# Editing a nanobody against a Lactobacillus DUF1829 protein

The starting design is a 114-residue nanobody (VHH) set against a helical surface of a DUF1829 domain-containing protein from Lactobacillus. Every structure and effect described here is computed, not measured.

Target sequence: YNNIPVGEDLSLLGKSGRNSKFDIVVGRTRKKPQQAIKVVNTPINSNIANPLFRIIDVRESQPKTEFSVIANNINSPVSSDFKSAFKNYNIPVYSWSEREQWLSKFKLAM

Starting nanobody: QVQLQESGGGLVQAGGSLRLSCAASGSSIKNILVGWYRQAPGKQREFVAISFEDDTDYAGSVKGRFTISRDNAKNTVYLQMNSLEPEDTAVYYCNVRINRVAYWGQGTQVTVSA

Predicted structure:
């Protein structure tokens, strides 16, 4: 059913020499690049710098990997500043409450 | 087009303090990721601190001693360095990331003597 290597809590090396943990890593296929996903459970202004830097740092060392954020908006609405920050750096933000609309992007038919 | 100029480096004895400044021109630093990095002789450039507006994060080796801040009205980023140790000796670079482009200053030398 899952022909694609999928890892949870995988660390990827960034350009700064730091390892950054990603909640979900979907391996590269013939049709899709590797995908690394951070889950942010409190998607508010005081939680932008760390996840943003971590993604950008790894992206600079892994230009063929695609990055995205799953924002858990069940208990905390996604702030507009959070959305704007990640949009300005071309990092898609997917709200957990809307997962039925975007989940197929991460399920690959091989 | 975006230019960064660091200043405030120098020679200081261990335990001392320095404040670095990074003046940006050609683009506003408001709502962009800014940071400080350093490079010691013979080593790779390493992360020191980052800021997105009031939100900050630090390398473990400097947490509690260094503070990044910004003044969006002056388009300037700061690094307050306290309790300096000889291991902090390096060229310090400020950095901004706009869209997919990283811009770097020329660096300012910080030398901490025992």
């Amino acid at each position: 059913y899952n022909n694609i290597p999928v890892g949870e809590d995988l660390s990827l090396l960034g350009k700064s020499g730091r390892n950054s943990k990603f909640d979900i890593v979907v391996g590269r296929t013939r049709k899709k690049p590797q995908q690394a996903i951070k889950v942010v459970n409190t998607p508010i202004n005081s939680n932008i710098a760390n996840p943003l830097f971590r993604i950008i740092d790894v992206r600079e060392s892994q230009p063929k990997t695609e990055f995205s954020v799953i924002a858990n908006n069940i208990n905390s609405p996604v702030s507009s500043d959070f959305k704007s920050a990640f949009k300005n750096y071309n990092i898609p933000v997917y709200s957990w409450s809307e997962r039925e609309q975007w989940l197929s992007k991460f399920k690959l038919a091989m | 087009q975006v230019q960064l100029q660091e200043s405030g480096g120098g020679l200081v004895q261990a335990g001392g303090s320095l404040r670095l400044s990074c003046a940006a021109s050609g683009s506003s630093i408001k709502n962009i990721l800014v940071g400080w990095y350093r490079q010691a002789p013979g080593k790779q450039r390493e992360f020191v601190a980052i800021s997105f507006e009031d939100d900050t994060d630090y390398a473990g080796s400097v947490k509690g001693r260094f503070t990044i801040s910004r003044d969006n009205a002056k388009n300037t980023v700061y690094l307050q360095m306290n309790s300096l140790e000889p291991e902090d000796t390096a060229v310090y670079y400020c950095n901004v990331r706009i869209n997919r482009v990283a811009y770097w200053g020329q660096g300012t030398q910080v030398t901490v003597s025992a």

Numbering runs sequentially along each chain, not by an antibody scheme. The binder's L33 (CDR1), F47 (framework) and I50 (CDR2) gather around target F53, while its F52 rests on target I48, A49, L52 and A85. Binder D55 and D57 add hydrogen bonds near target A49 and N50, and R97 in CDR3 pairs with target E60.

All edits are to the binder. Each variant is compared with its parent, the best design up to that point.

## R97K

Problem: R97 forms a salt bridge with target E60 and a backbone hydrogen bond to target Y89. Is R97K a good or bad idea for binding?

Solution: Neither, really. Predicted binding holds about steady, and the parent stays. Lysine keeps the positive charge and both interactions, which probably explains the similarity.

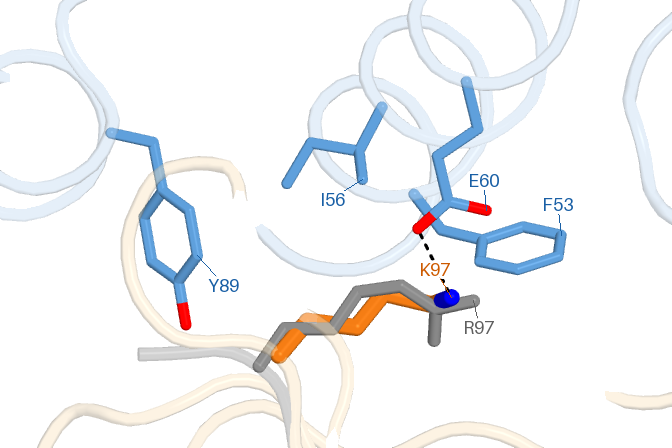
R97K beside target F53, I56, E60 and Y89, with the old side chain gray, the new one orange and target residues blue. These views use one predicted model apiece and draw its polar contacts as dashes; only those that persist from model to model count as bonds in the text.

## I32L, D55S and D57T

Problem: I32 in CDR1 grazes target Y89. D55 lies against target S46 and A49 and hydrogen-bonds to the backbone of target I48 and A49, while binder D57 bonds to target N50. Are I32L, D55S and D57T bad news for binding?

Solution: Yes, predicted binding suffers badly, and the variant cannot be placed reliably. Serine and threonine may be poor stand-ins for the two charged hydrogen-bond acceptors, though no edit is isolated.

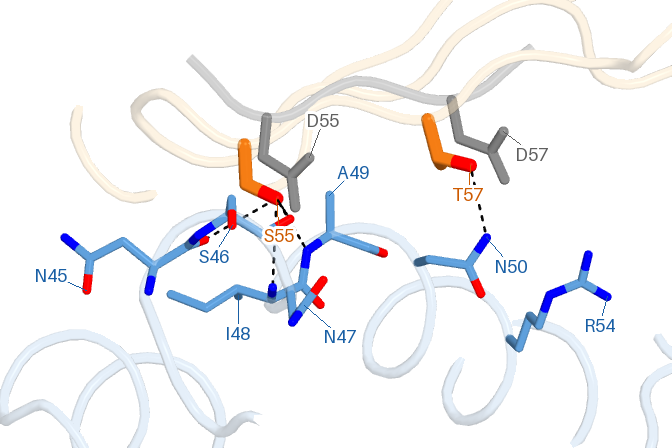
D55S and D57T near target S46, I48, A49 and N50.

## I32L, I50Y and N99G

Problem: I32 skims target Y89, I50 sits on target A49 and F53, and N99 in CDR3 brushes target R59, N88 and Y89. Would I32L, I50Y and N99G strengthen the grip?

Solution: Yes, the modelled grip strengthens, and this variant becomes the parent. L32 still skims Y89, Y50 rests on F53, and the G99 backbone hydrogen-bonds to R59 and to the N88 backbone. Glycine may let the loop draw closer, though the edits cannot be credited separately. Binder D57 gains a salt bridge with target R18 and F47 reaches target S16, while D55 loses its hydrogen bonds and its contact with S46.

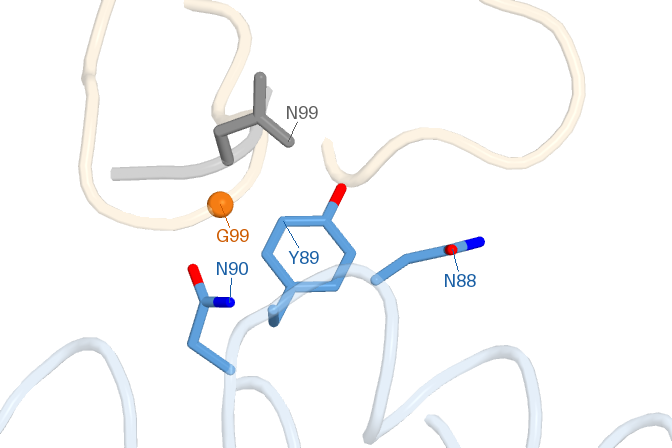
N99G beside target N88, Y89 and N90.

## L32V, L33P and Y50I

Problem: L32 lightly touches target Y89. L33 and Y50 both lean on target F53, and the L33 backbone bonds to Y89. Are L32V, L33P and Y50I a good idea?

Solution: A bad idea: predicted binding drops sharply, with no dependable pose. Proline restricts the backbone and lacks an amide hydrogen, so it could disturb the bond to Y89. The other edits may contribute too.

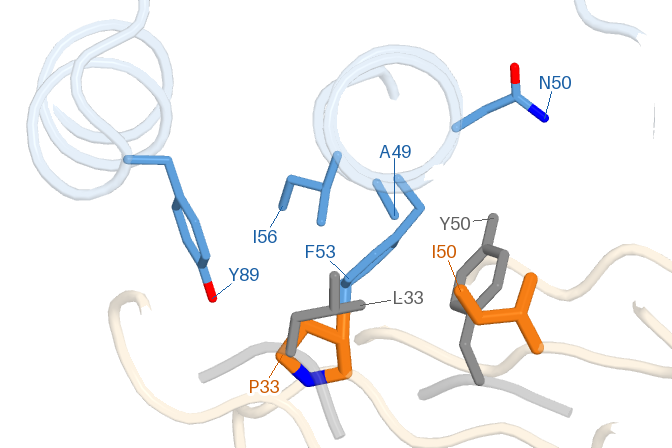
L33P and Y50I near target A49, F53, I56 and Y89.

## Y50I and R100G

Problem: Y50 contacts target F53, and R100 in CDR3 lies against target R59 despite their shared positive charge. Do Y50I and R100G spell trouble?

Solution: Yes, binding is predicted to weaken. I50 keeps F53, but G100 makes no lasting contact, G99 loses both hydrogen bonds, and F47 leaves target S16. New packing by binder L33, Y37 and D55 apparently fails to compensate. A second glycine may loosen CDR3, although the loss of tyrosine could also matter.

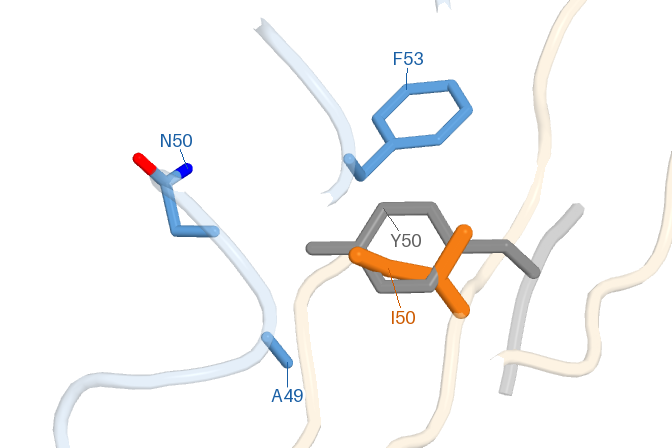
Y50I beside target A49, N50 and F53.

## L32I, R97N and R100G

Problem: L32 brushes target Y89, R97 holds target E60 and Y89, and R100 rests on target R59. Would L32I, R97N and R100G tighten the hold?

Solution: No, the computed hold weakens. N97 keeps the backbone bond and packs against target I56 and Y89, but offers E60 only an uncharged hydrogen bond. I32 and G100 hardly touch the target, and G99 again loses its bonds. Both the missing salt bridge and a looser loop are plausible causes.

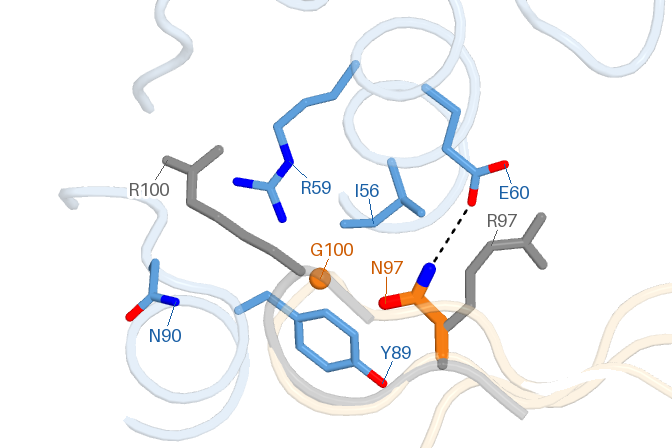
R97N and R100G near target I56, R59, E60 and Y89.

## Y50M, D57N and I98L

Problem: Y50 sits on target F53, binder D57 pairs with target R18, and I98 in CDR3 grazes target N88 and Y89. Are Y50M, D57N and I98L good or bad for binding?

Solution: Bad. Expected binding falls steeply, and no trustworthy pose emerges. Asparagine cannot form the salt bridge and methionine lacks an aromatic ring, so either loss might contribute.

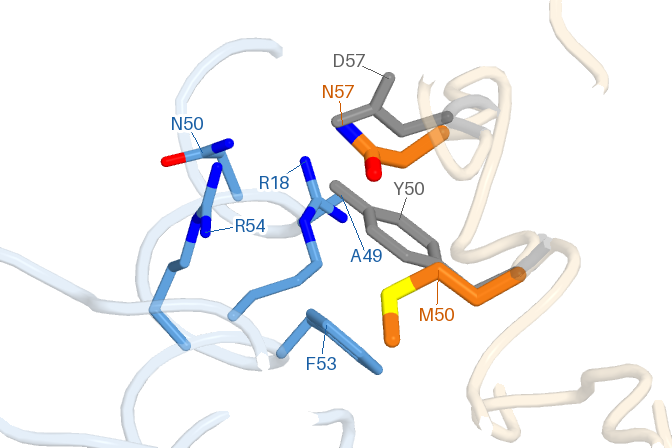
D57N and Y50M, overlaid on the parent's pose, near target R18, A49, N50 and F53.

## A102V

Problem: A102 in CDR3 only just reaches target E60. Is A102V bad news?

Solution: Yes, predicted binding suffers greatly. Valine makes the same faint contact, so the contacts do not explain the drop. Its branched side chain might disturb the loop.

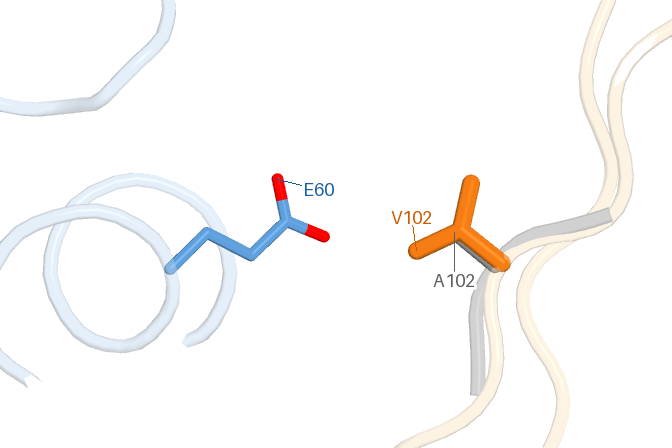
A102V beside target E60.

## G99N

Problem: The G99 backbone hydrogen-bonds to target R59 and N88. Would G99N, restoring the starting residue, improve the grip?

Solution: No, the modelled grip is far weaker and the pose becomes uncertain. This single edit shows that glycine matters in this parent, perhaps because it allows backbone angles or a close approach that asparagine hinders.

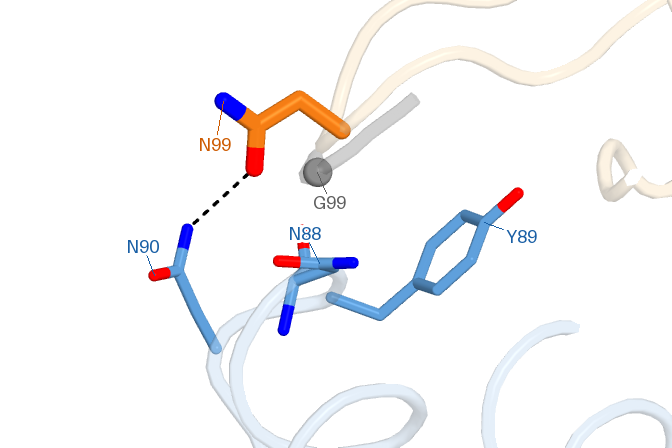
G99N beside target N88, Y89 and N90.

## L33V and I98M

Problem: L33 packs against target F53 and bonds to target Y89 through its backbone, while I98 skims target N88 and Y89. Are L33V and I98M a good idea?

Solution: No, predicted affinity falls a long way, with no reliable placement. Valine may be too short to reach F53, but an effect of methionine cannot be excluded.

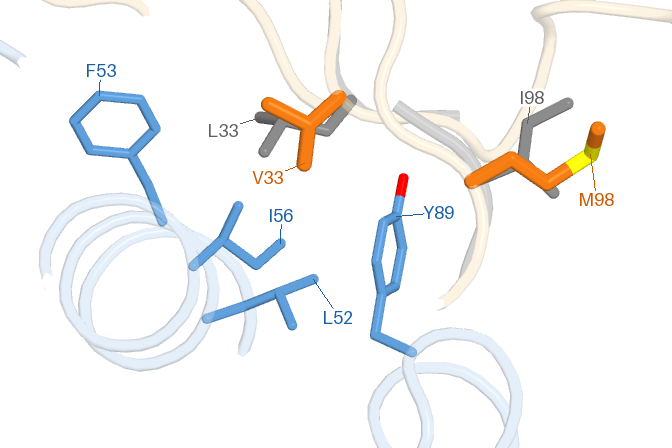
L33V and I98M near target L52, F53, I56 and Y89.

## R97K on the current parent

Problem: R97 still bridges to target E60 and bonds to target Y89, now in a design carrying L32, Y50 and G99. Is R97K bad news here?

Solution: No, good news: predicted binding rises, and K97 joins the parent. It keeps both interactions and adds packing against target I56 and E60. The slimmer side chain may fit better after the earlier edits, which would explain why the same swap was neutral before.

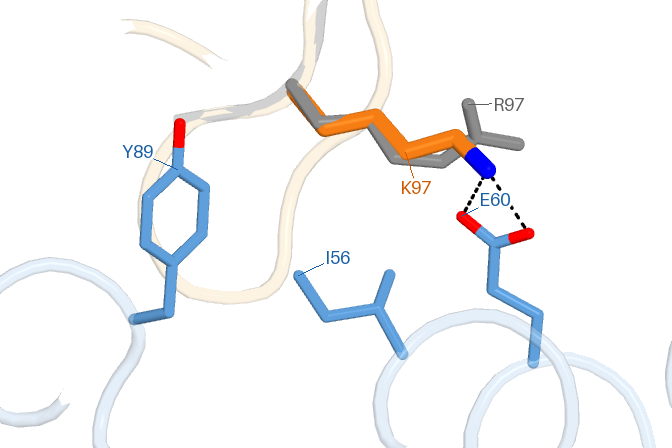
R97K beside target I56, E60 and Y89.

## Y50I, I98W and R100D

Problem: In this parent, Y50 covers both A49 and F53 of the target. I98 brushes target N88 and Y89, and R100 lies against target R59. Would Y50I, I98W and R100D strengthen the grip?

Solution: No, it is predicted to weaken greatly. D100 gains a salt bridge with R59 and a hydrogen bond to target N90, and L33 reaches target L52. However, I50 loses A49 and the bulky W98 still hardly touches the target. These contacts do not explain so large a drop, and an attractive new charge pair evidently does not guarantee a gain.

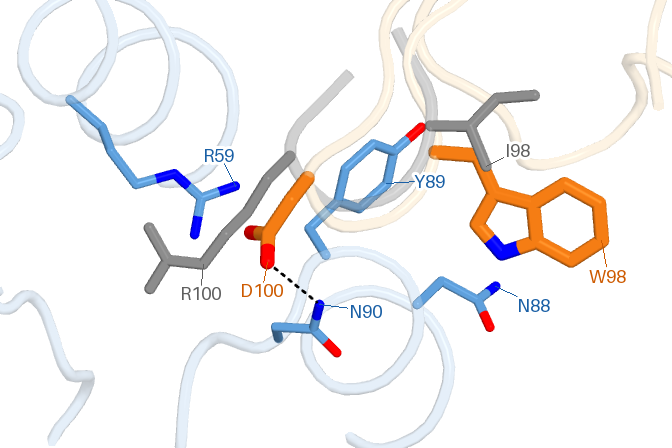
R100D and I98W near target R59, N88, Y89 and N90.

## Y50D and D55E

Problem: Y50 rests on target A49 and F53, and D55 also touches A49. Are Y50D and D55E a good or bad idea?

Solution: A bad one. Computed binding drops heavily, leaving no convincing pose. A charged aspartate is probably ill suited to this nonpolar patch, though the longer glutamate may share the blame.

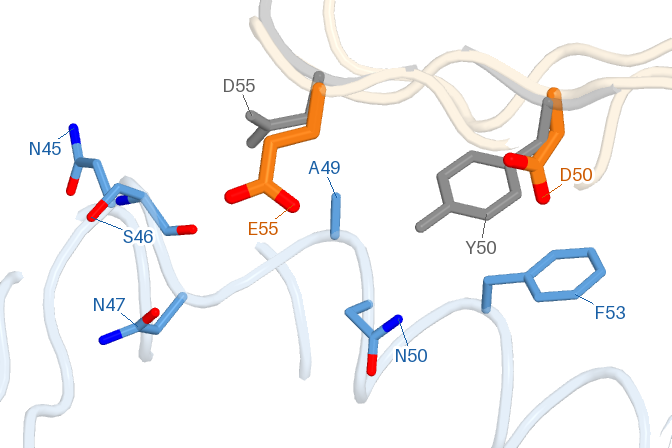
D55E and Y50D, overlaid on the parent's pose, near target S46, A49, N50 and F53.

## Y50I

Problem: Y50 spans target A49 and F53. Does Y50I by itself hurt binding?

Solution: Yes, predicted binding declines. I50 keeps F53 but loses A49, although L33 gains packing on target Y89. With the edit isolated, tyrosine is the preferred residue here, probably because its broad ring covers the patch better.

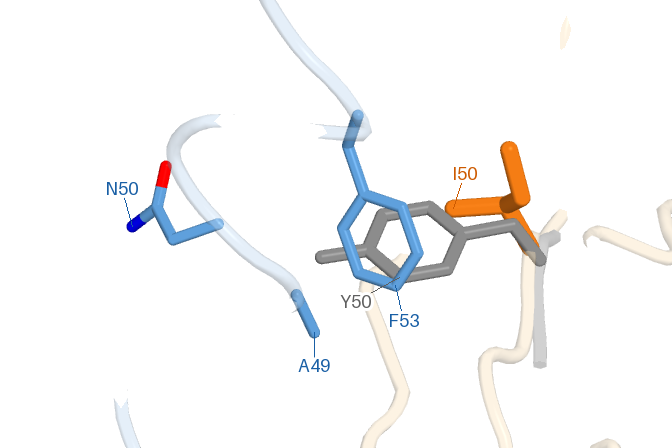
Y50I beside target A49, N50 and F53.

## K97Y

Problem: K97 packs against target I56 and E60, forms a salt bridge with E60 and bonds to target Y89. Would K97Y give a firmer grip?

Solution: No, the modelled grip loosens. Tyrosine keeps the backbone bond and packs against I56, E60 and Y89, but the salt bridge goes, as does the bond from G99 to target N88. Extra packing seems a poor trade for the positive charge.

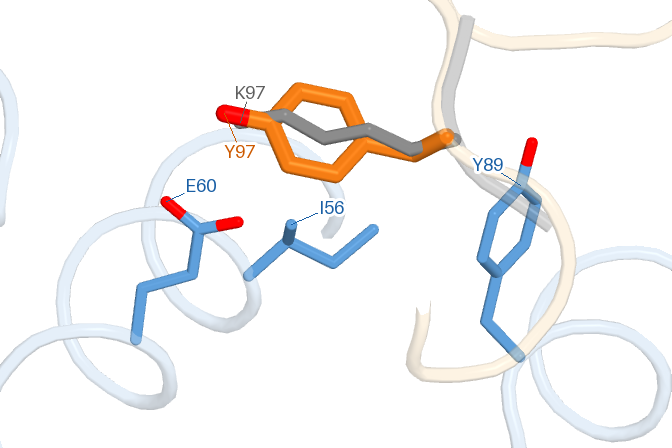
K97Y beside target I56, E60 and Y89.

## G99M

Problem: G99 contacts target R59 and N88 through its backbone. Is G99M good or bad for binding?

Solution: Bad: predicted binding plunges, and the pose is unresolved. Nonpolar methionine fares poorly just as polar asparagine did, suggesting that the position needs glycine's small size or flexibility.

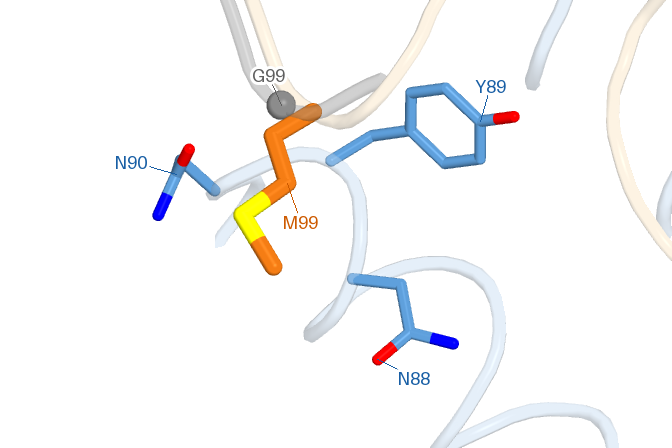
G99M, overlaid on the parent's pose, beside target N88, Y89 and N90.

## L33F and A102S

Problem: L33 leans on target F53 and bonds to target Y89, while A102 grazes target E60. Are L33F and A102S bad news?

Solution: No, binding is predicted to rise, and both edits enter the parent. F33 keeps the backbone bond and spreads across target A49, L52, F53, I56 and Y89, while S102 hydrogen-bonds to E60. A better-filled hydrophobic patch and a polar partner for the acid could both help, but neither is tested alone.

Binder Y37 and F47 also gain contacts with target S16, and K97 trades packing on E60 for F53. Binder F52 leaves target L52, and G99 loses its bond to target N88.

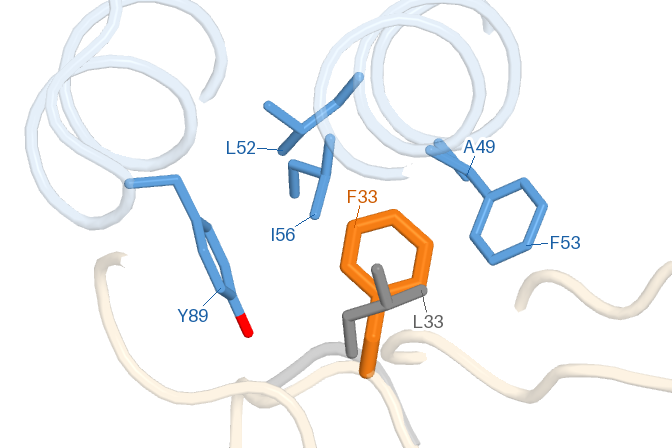
L33F among target A49, L52, F53, I56 and Y89.

## F33S, G99L and S102Y

Problem: F33 covers the hydrophobic patch around target F53, G99 bonds to target R59, and S102 bonds to target E60. Would F33S, G99L and S102Y strengthen the grip?

Solution: No, the expected grip is far weaker, with no credible pose. Serine removes the ring at 33, while leucine and tyrosine add bulk where small residues have done well. Any of these could be responsible.

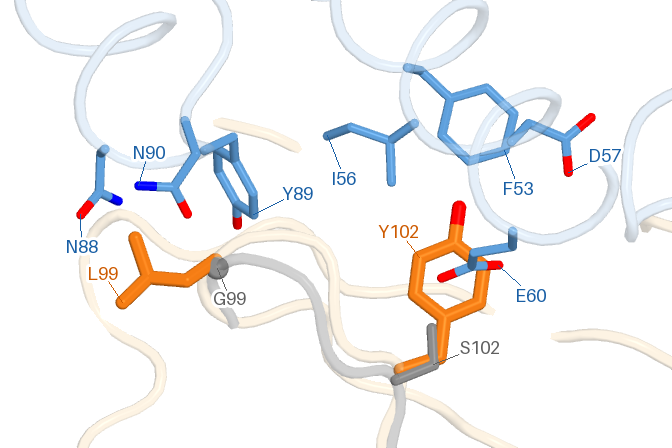
G99L and S102Y, overlaid on the parent's pose, near target I56, E60, N88 and Y89.

## The best design and what the target favors

The best design carries I32L, L33F, I50Y, R97K, N99G and A102S. It is predicted to bind far better than the start, with a confidently modelled interface.

Final nanobody: QVQLQESGGGLVQAGGSLRLSCAASGSSIKNLFVGWYRQAPGKQREFVAYSFEDDTDYAGSVKGRFTISRDNAKNTVYLQMNSLEPEDTAVYYCNVKIGRVSYWGQGTQVTVSA

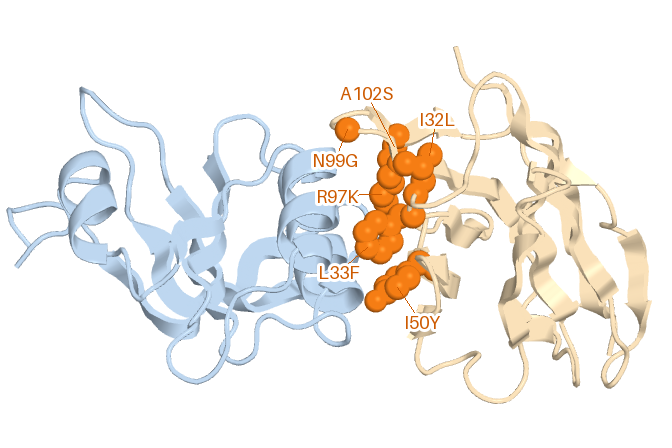
The whole final complex, with the target pale blue, the binder pale orange and side chains that differ from the start as orange spheres.

The predictions favor aromatic cover for the target's helical patch around A49, F53 and I56, supplied by binder F33 and Y50 with F47 and F52 alongside. Around that core, they favor lysine at binder 97 facing target E60, and glycine at 99 with its backbone bonded to target R59. Serine at 102 and aspartate at 57, paired with target E60 and R18 respectively, also fit, though their contributions are not isolated.

The clearest things to avoid, by these predictions, are a side chain at 99, valine at 102, isoleucine at 50 and an uncharged residue at 97. Shrinking residue 33 or replacing R100 also accompanies weaker predicted binding, but only ever alongside other edits.